# Fitting an antibody to a DUF2188 protein

The target is a DUF2188 domain-containing protein from Paenibacillus. Its site spans a face of strands, the adjoining loops and a short stretch of helix, with both acidic and basic patches.

Target sequence: MEDERKHNIHITPGEDGGWDIQGSGGRKLSHHRTKEEAGHAGRAEAKKAHTELKIHNKDGRISESVSYGNDPFPPKG

Starting antibody Fv: VH: QVQLVQSGSEVKKPGASVKVSCKASGYSLAYFHASWVRQAPGQGLEWMGWIMAYERSTKYGNNLQGRVTVTTDTSTATAYMEVRSLTSDDTAVYYCARGGLFFQPNSLDVWGQGTLVTVSS VL: DVVMTQSPLSLPVTLGQPASISCRSSQSLVDINGDTSLNWFQQRPGQSPRRLIYKASKRASGVPDRFSGSGSGTTFTLKISRVEAEDVGIYYCMQGVNGLLTFGQGTKVEIK

A model of the two together, with the target as the first chain:
């Protein structure tokens, strides 16, 4: 069964430094020098795709997860 | 400091199994690929497989005939590799290596110290 | 399956001189993002491998600038501009374009 998480938008540390926006199947949508810049781009991509945005720390851990499905501001906790 | 520390050497008889552990520190094991690579004495590197725990994804090399299982225990930050039905051809140093984050398995940027597994009758 | 072929398999070198190792793949290593999934590793005697080059030409952190990688498509080269004694060891190319990893046979570099 295909994992629906393959359609989420991920902000990940870039192998070359900086931050990557990754989409479906790991496609690199864009690269940004700072996490703040990547955050703006990643939110835009997740909103466009009506999906979740997952933001990773440098150690790989997901630090923030936001849903932009049909509710761009999902209920907290 | 990103580091991979493996379990100690093992001596096994043909037909047995071996399970090698690889403890990760300095990063979150669940979100990176963990690869296993072995090297028989005097031979080159042979990729065995990887696991990406968060996506519950694995891939294996074809040369091991389904005898290899890779797993993780994210609560202890430890990756495991098991080889079943050992033969003398499985005598090798076994390495764990960190692959890339998520969909990028091919990094292998940090390596463990290696674990010698000797299979002898 | 992607086959990786290195040449030469044995490379005697002179200190201070350049050295070059070739790697060929049976198919293109360019991935969906346009990146080339080709890495070079160094294994010094008795040590674990360490990554030297990724994405065909990018030096990994802490790797001296005397190491450089080049190539595209199916043909790749690792160069050492001036060989030092610490460069003795076995060098491997590796591909991972579709998530299945394959190493070349290795090239043993030794001082003559």
């Amino acid at each position: 069964m295909e994992d629906e998480r393959k359609h989420n938008i991920h902000i990940t540390p870039g192998e070359d430094g900086g931050w990557d926006i990754q989409g479906s199947g790991g496609r690199k949508l864009s690269h940004h020098r700072t996490k703040e810049e990547a955050g703006h781009a990643g939110r835009a991509e997740a909103k466009k795709a009506h999906t979740e945005l997952k933001i990773h720390n440098k150690d790989g851990r997901i630090s923030e997860s936001v849903s932009y499905g049909n509710d761009p501001f999902p209920p907290k906790g | 400091q990103v580091q991979l520390v493996q379990s100690g050497s093992e001596v096994k008889k043909p037909g047995a199994s071996v399970k090698v552990s690889c403890k990760a520190s300095g990063y979150s094991l669940a979100y990176f690929h963990a690869s296993w690579v072995r090297q028989a004495p005097g031979q080159g590197l042979e990729w065995m497989g990887w696991i990406m725990a968060y996506e519950r994804s694995t891939k294996y090399g074809n040369n091991l005939q389904g005898r290899v299982t890779v797993t993780t225990d994210t609560s202890t930050a430890t990756a495991y590799m098991e080889v079943r039905s050992l033969t003398s051809d499985d005598t090798a140093v076994y390495y764990c290596a960190r692959g890339g984050l998520f969909f990028q398995p091919n990094s292998l940027d940090v390596w463990g110290q290696g674990t010698l597994v000797t299979v002898s009758s | 399956d992607v086959v990786m072929t290195q040449s030469p398999l044995s490379l005697p070198v002179t200190l201070g001189q350049p050295a070059s190792i070739s790697c060929r793949s049976s198919q293109s290593l360019v991935d969906i993002n346009g990146d080339t999934s080709l890495n070079w590793f160094q294994q010094r005697p008795g040590q674990s491998p360490r990554r030297l080059i990724y994405k065909a030409s990018k030096r990994a952190s802490g790797v001296p600038d005397r190491f450089s990688g080049s190539g595209s498509g199916t043909t790749f080269t690792l160069k050492i501009s001036r060989v030092e004694a610490e460069d003795v060891g076995i060098y491997y190319c590796m591909q991972g374009v579709n998530g299945l990893l394959t190493f070349g046979q290795g090239t043993k570099v030794e001082i003559k």

All structures and binding effects here come from a computer model's assessment of the interface, and none is measured. H: and L: mark the antibody's heavy and light chains, and residues without a prefix belong to the target. Numbering is sequential along each chain. Each trial makes swaps in the incumbent, the best design so far, and is compared with it.

## The rim and the central loop

Trial 1. What happens with H:S28R, H:E55N and L:Y54F together?

Result: A predicted loss. H:Asn55 removes a like-charge pairing with Asp3, but H:Arg28 creates another with Arg61. L:Phe54 still rests against Glu15 and Asp16, yet lacks the hydroxyl to hydrogen-bond to Asp16. These costs may outweigh the relief.

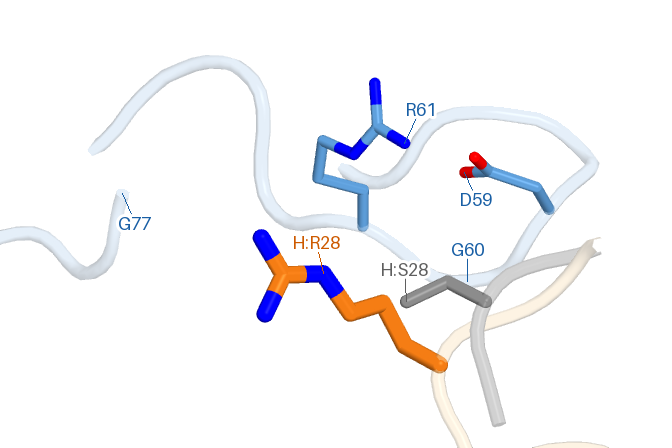
H:S28R beside Asp59, Gly60 and Arg61, with the old side chain gray, the new one orange and target residues blue. Here and below, any dashes link polar atoms that lie close in one sampled model; the text goes by what most predictions agree on, which may be fewer bonds.

Trial 2. How does the design fare with H:E55K, H:L101Y and H:F103L?

Result: It is expected to be a weaker binder. H:Tyr101 keeps leucine's contacts with Thr12 and Pro13 and adds hydrogen bonds to His56 and the Gly60 backbone. However, H:Ser28 and H:Phe32 lose hold of Asp59, H:Leu103 gives up Gly25, and H:Lys55 only grazes the target.

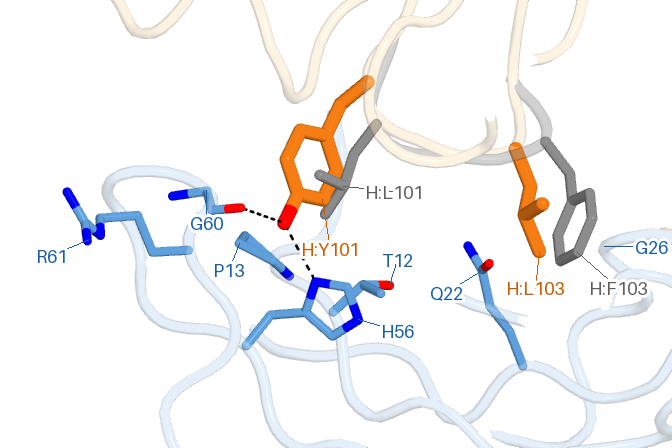
H:L101Y and H:F103L with Thr12, Pro13, Gly26, His56 and Gly60.

Trial 3. What would you expect from H:F102S with L:N33Y?

Result: A large predicted loss. In the incumbent, H:Phe102 lies against His10 and His56, while L:Asn33 hydrogen-bonds to the backbone of Gly26 and Lys28. The variant cannot be placed reliably, so lost packing from the small serine is only a plausible cause.

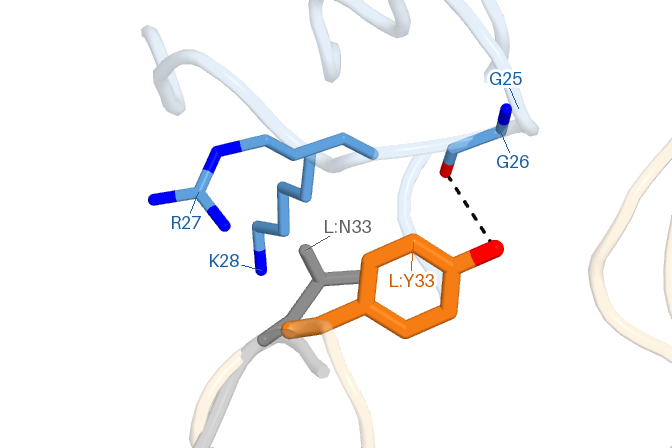
L:N33Y beside Gly25, Gly26, Arg27 and Lys28.

## The stretch around Gly60

Trial 4. Do H:Y31A, H:L101K and L:N33D suit this site?

Result: They are predicted to be very harmful, and no dependable complex emerges. Alanine cannot span Gly60, Arg61 and Ile62 as H:Tyr31 does, and lysine brings a charge where H:Leu101 meets Thr12 and Pro13. Any of the swaps could be responsible.

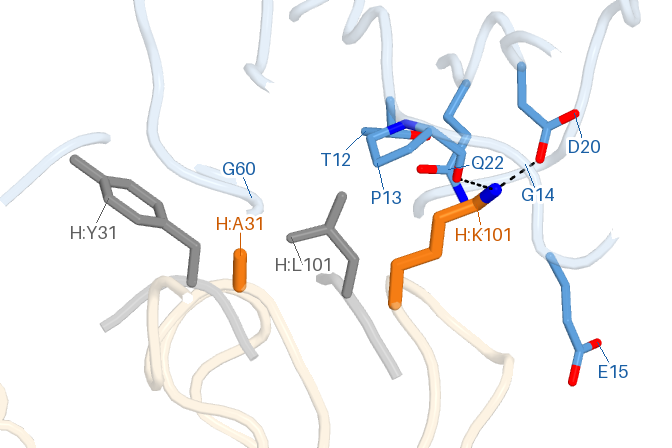
H:L101K and H:Y31A with Thr12, Pro13, Glu15, Asp20 and Gly60.

Trial 5. What if H:L101Y is paired with L:I32Q?

Result: The pair is predicted to be harmful. L:Gln32 trades packing on Arg27 for a hydrogen bond to the Gly25 backbone. H:Tyr101 bonds to His56, and the Asp59 contacts of H:Ser28 and H:Phe32 vanish again. The repetition suggests that this bulky ring displaces the neighboring CDR-H1 loop.

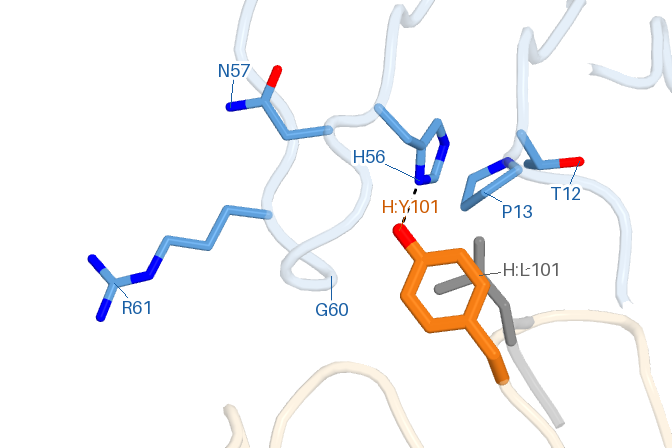
H:L101Y among Thr12, Pro13, His56 and Gly60.

Trial 6. How does CDR-H1 respond to H:Y27R and H:Y31S?

Result: The variant is expected to be a much weaker binder. H:Arg27 reaches Asp59, and H:Ser31 hydrogen-bonds to His56 and Gly60, but the packing of H:Tyr31 on Arg61 and Ile62 is gone. New hydrogen bonds must compete with water and may not repay the loss of a broad aromatic surface.

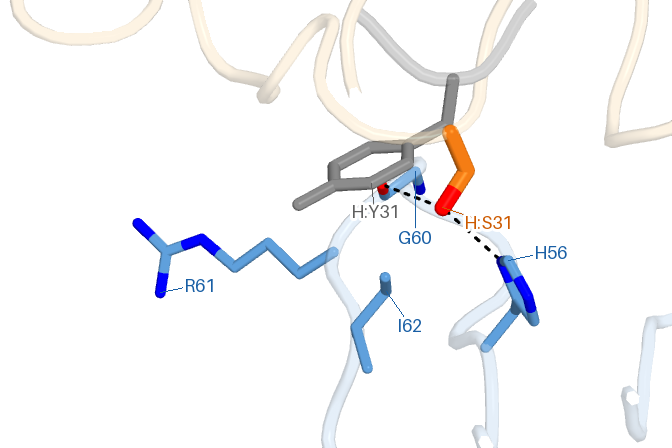
H:Y31S with His56, Gly60, Arg61 and Ile62.

## The strand face and its flanks

Trial 7. What do H:F103N and H:Q104R do in CDR-H3?

Result: They bring a predicted gain, and both enter the incumbent. Where H:Gln104 only brushes Gln22, arginine forms a salt bridge with Asp20, lies against Glu15, and hydrogen-bonds to Thr12, Gln22 and the Pro13 backbone. H:Asn103 retains only Gly26. A long cation reaching an acidic patch is the likelier explanation, though neither swap is tested alone.

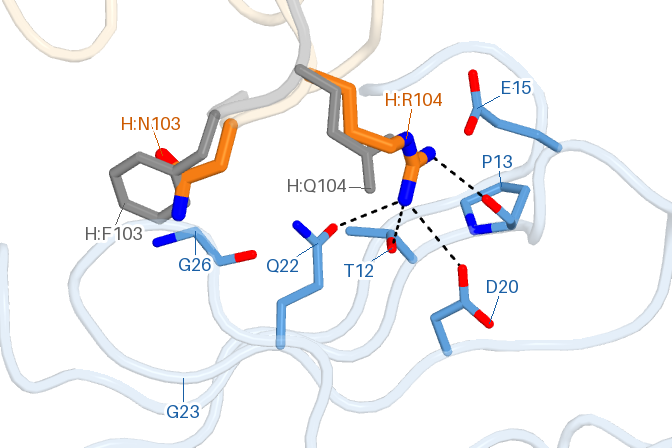
H:F103N and H:Q104R with Thr12, Pro13, Glu15, Asp20, Gln22 and Gly26.

Trial 8. Where do H:S28A, H:E55F and H:L101M take us?

Result: They are predicted to be harmless but about neutral, so the incumbent stays. H:Ala28 keeps the backbone bond to Asp59, which needs no serine hydroxyl. H:Phe55 meets Lys6, and H:Met101 exchanges Gly60 for His56. Losses elsewhere, including H:Tyr31 on Arg61, may offset these contacts.

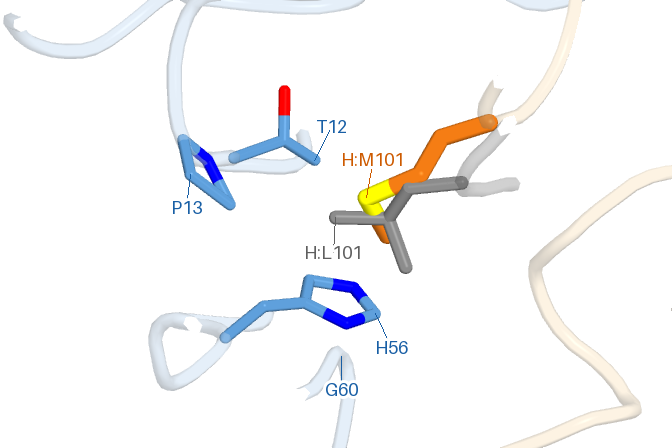
H:L101M with Thr12, Pro13, His56 and Gly60.

Trial 9. And if we make only H:S28A and H:E55F?

Result: This is a predicted loss. H:Phe55 lies against Arg5 and Lys6, but H:Phe32 leaves Gly60 and L:Asn33 loses its bond to Gly26. Trial 8 differs only in having H:Met101, so methionine is predicted to be helpful in this background, perhaps because its flexible chain fits more easily than branched leucine.

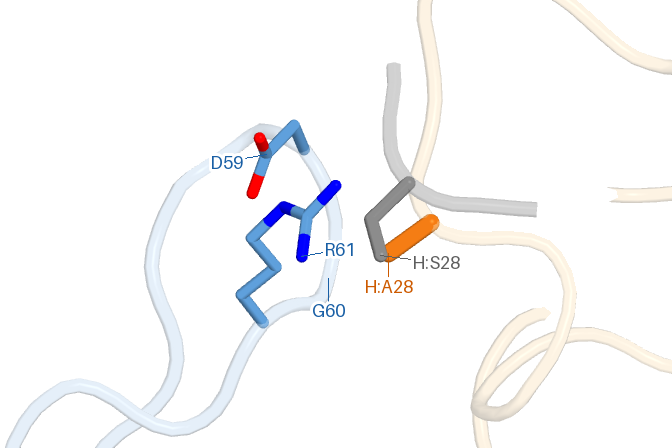
H:S28A beside Asp59, Gly60 and Arg61.

Trial 10. What follows from H:L101I, H:F102Y and L:N33Y?

Result: A weaker binder is expected. H:Ile101 adds contact with His56, and H:Tyr102 hydrogen-bonds to His10. Against that, L:Tyr33 lacks asparagine's bond to Gly26, and H:Arg104 loses its bonds to Thr12 and Pro13. Disturbing established polar contacts may cost more than the additions supply.

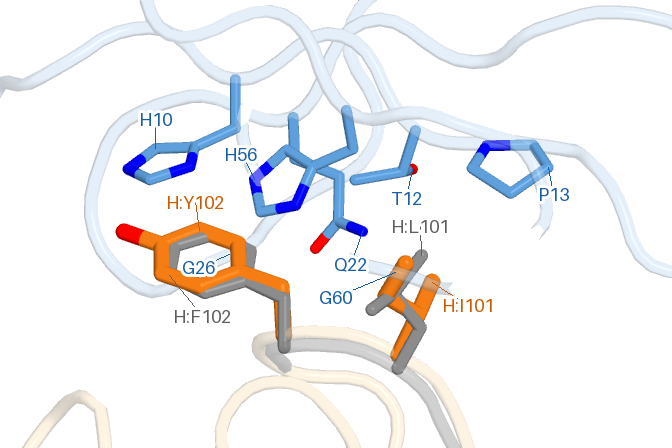
H:L101I and H:F102Y with His10, Thr12, Pro13, Gln22 and His56.

Trial 11. How about H:E55F with L:D31N?

Result: The swaps are predicted to be harmful. Neither position holds the target steadily before or after, so direct contacts do not explain it. Elsewhere, H:Phe32 and H:Leu101 leave Gly60, and H:Phe102 shifts from Gln22 to His56.

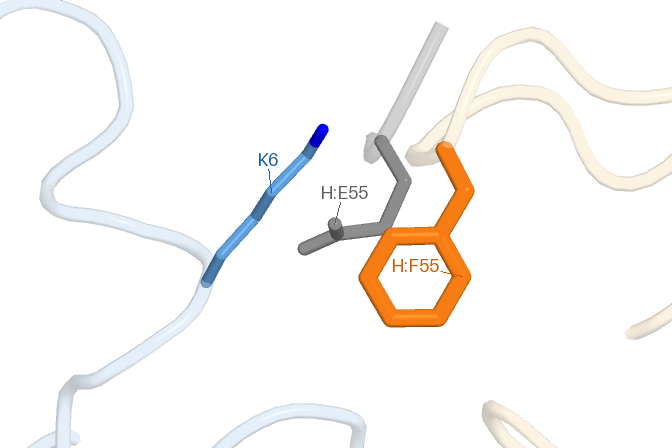
H:E55F with Lys6.

Trial 12. What comes of combining H:S28A, H:L101M and H:F102L?

Result: The combination is predicted to be helpful and becomes the incumbent. H:Met101 adds His56 while keeping Thr12, Pro13 and Gly60, and H:Ala28 adds Gly60. H:Leu102 retains His10 and Gln22, so that position apparently needs no ring. The gain agrees with the earlier evidence for methionine, but the other swaps may contribute.

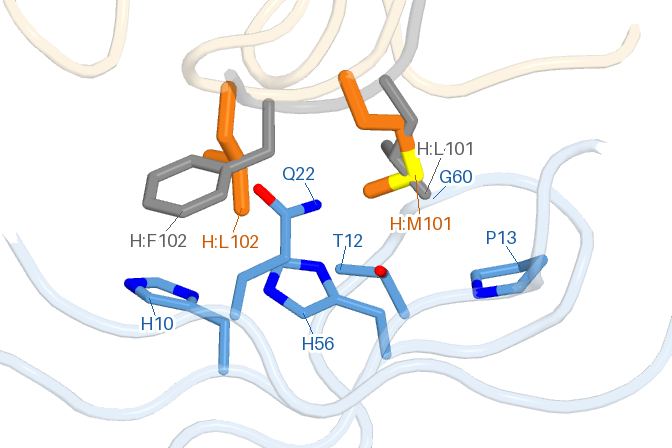
H:L101M and H:F102L with His10, Thr12, Pro13, Gln22, His56 and Gly60.

Trial 13. What is the effect of H:Y31Q with H:M101Y?

Result: The predicted loss is large, with no trustworthy placement on the target. In the incumbent, H:Tyr31 and H:Met101 both touch His56 and Gly60. Removing one ring and inserting another nearby may disrupt this shared patch.

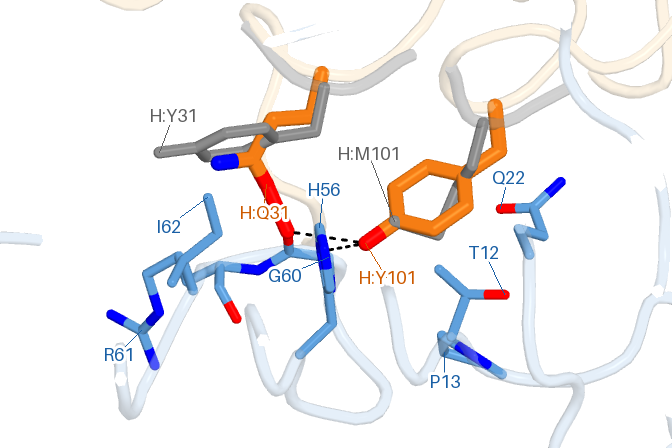
H:M101Y and H:Y31Q with Thr12, Pro13, His56, Gly60, Arg61 and Ile62.

Trial 14. How would you judge H:Y27K with H:L102S?

Result: A far weaker binder is expected, and its position on the target is uncertain. H:Tyr27 only skims Asp59, whereas H:Leu102 covers His10 and Gln22. Together with trial 3, this suggests that serine is too small or too polar here, although it always comes with another swap.

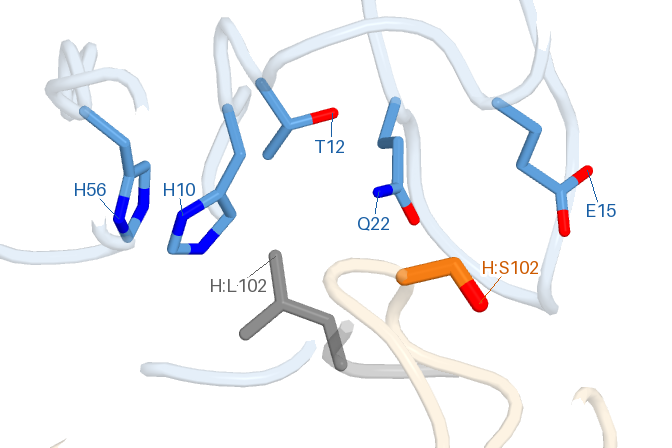
H:L102S, overlaid on the earlier design's pose, with His10, Gln22 and His56.

## The helix edge and CDR-H3

Trial 15. What happens when H:E55F accompanies H:N103F?

Result: This is expected to be a stronger binder, and both swaps are kept. H:Phe55 rests on Arg5 and Lys6, where glutamate hardly reaches the target. The restored H:Phe103 covers Lys6 and Gly25 as well as Gly26. Aromatic rings pair well with long basic side chains and with glycine's exposed backbone. Since H:Phe55 brings no gain in the variants carrying H:Asn103, the rings may cooperate around Lys6, or H:Phe103 may supply the benefit.

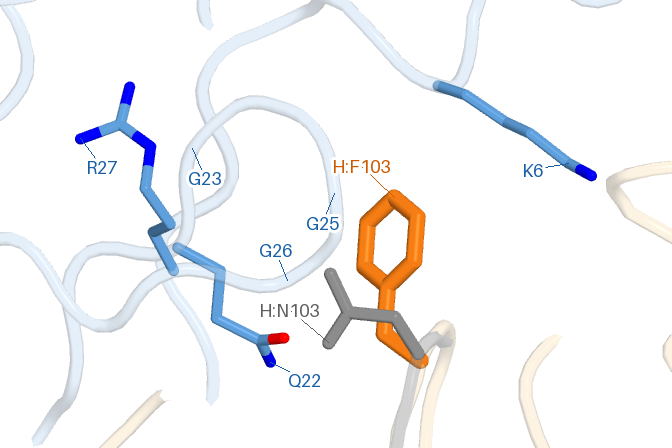
H:N103F with Lys6, Gln22, Gly25 and Gly26.

Trial 16. What if H:F55E and H:R104Q restore the starting residues at these positions?

Result: It is a predicted loss, and the incumbent stays. H:Glu55 lets go of Arg5 and Lys6, while H:Gln104 forfeits the Asp20 salt bridge and the Glu15 contact. Light-chain salt bridges also rearrange. This fits a role for arginine without separating it from that of H:Phe55.

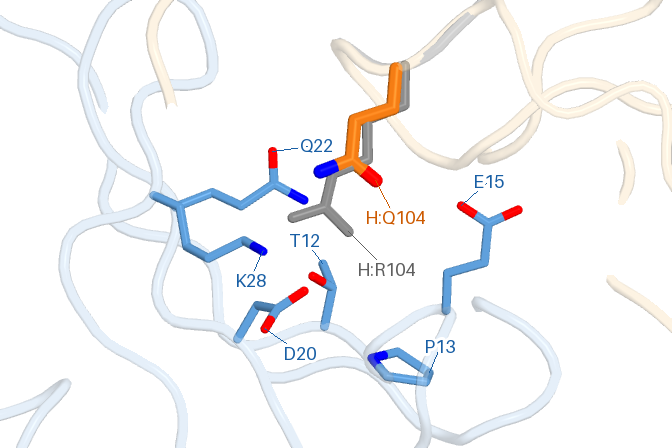
H:R104Q with Glu15, Asp20 and Gln22.

## The whole interface

The best design is that of trial 15, carrying H:S28A, H:E55F, H:L101M, H:F102L and H:Q104R. Its interface is confidently modelled, and it is expected to be a far stronger binder than the start.

Final sequence: VH: QVQLVQSGSEVKKPGASVKVSCKASGYALAYFHASWVRQAPGQGLEWMGWIMAYFRSTKYGNNLQGRVTVTTDTSTATAYMEVRSLTSDDTAVYYCARGGMLFRPNSLDVWGQGTLVTVSS VL: DVVMTQSPLSLPVTLGQPASISCRSSQSLVDINGDTSLNWFQQRPGQSPRRLIYKASKRASGVPDRFSGSGSGTTFTLKISRVEAEDVGIYYCMQGVNGLLTFGQGTKVEIK

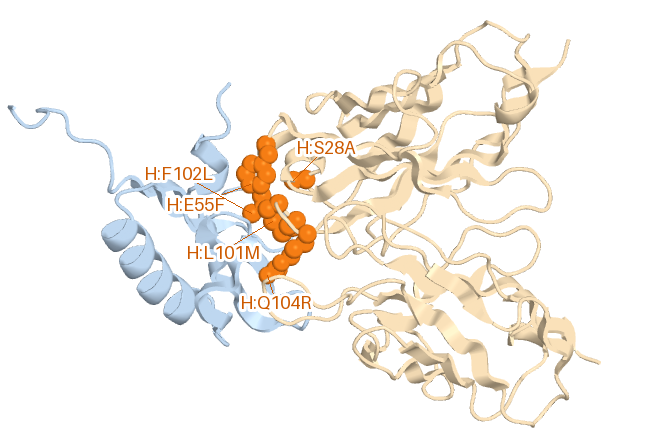
The final complex, with the target pale blue, the binder pale orange and side chains that differ from the start as orange spheres.

So what does this target want? The predictions favor broad packing from H:Tyr31 over Gly60 to Ile62, flexible H:Met101 across Thr12, Pro13 and His56, and leucine or phenylalanine at H:102 against His10. They favor H:Arg104 reaching Asp20, and H:Phe55 together with H:Phe103 around Lys6. At the rim, they support keeping a small residue at H:28, L:Asn33 against the backbone of Gly26 and Lys28, and the L:Tyr54 hydroxyl by Asp16.

The cautions all come from combined swaps. The predictions disfavor replacing H:Tyr31, serine at H:102, tyrosine or lysine at H:101, and arginine at H:28 beside Arg61. Added hydrogen bonds repeatedly fail to yield a predicted gain when existing contacts are lost along the way.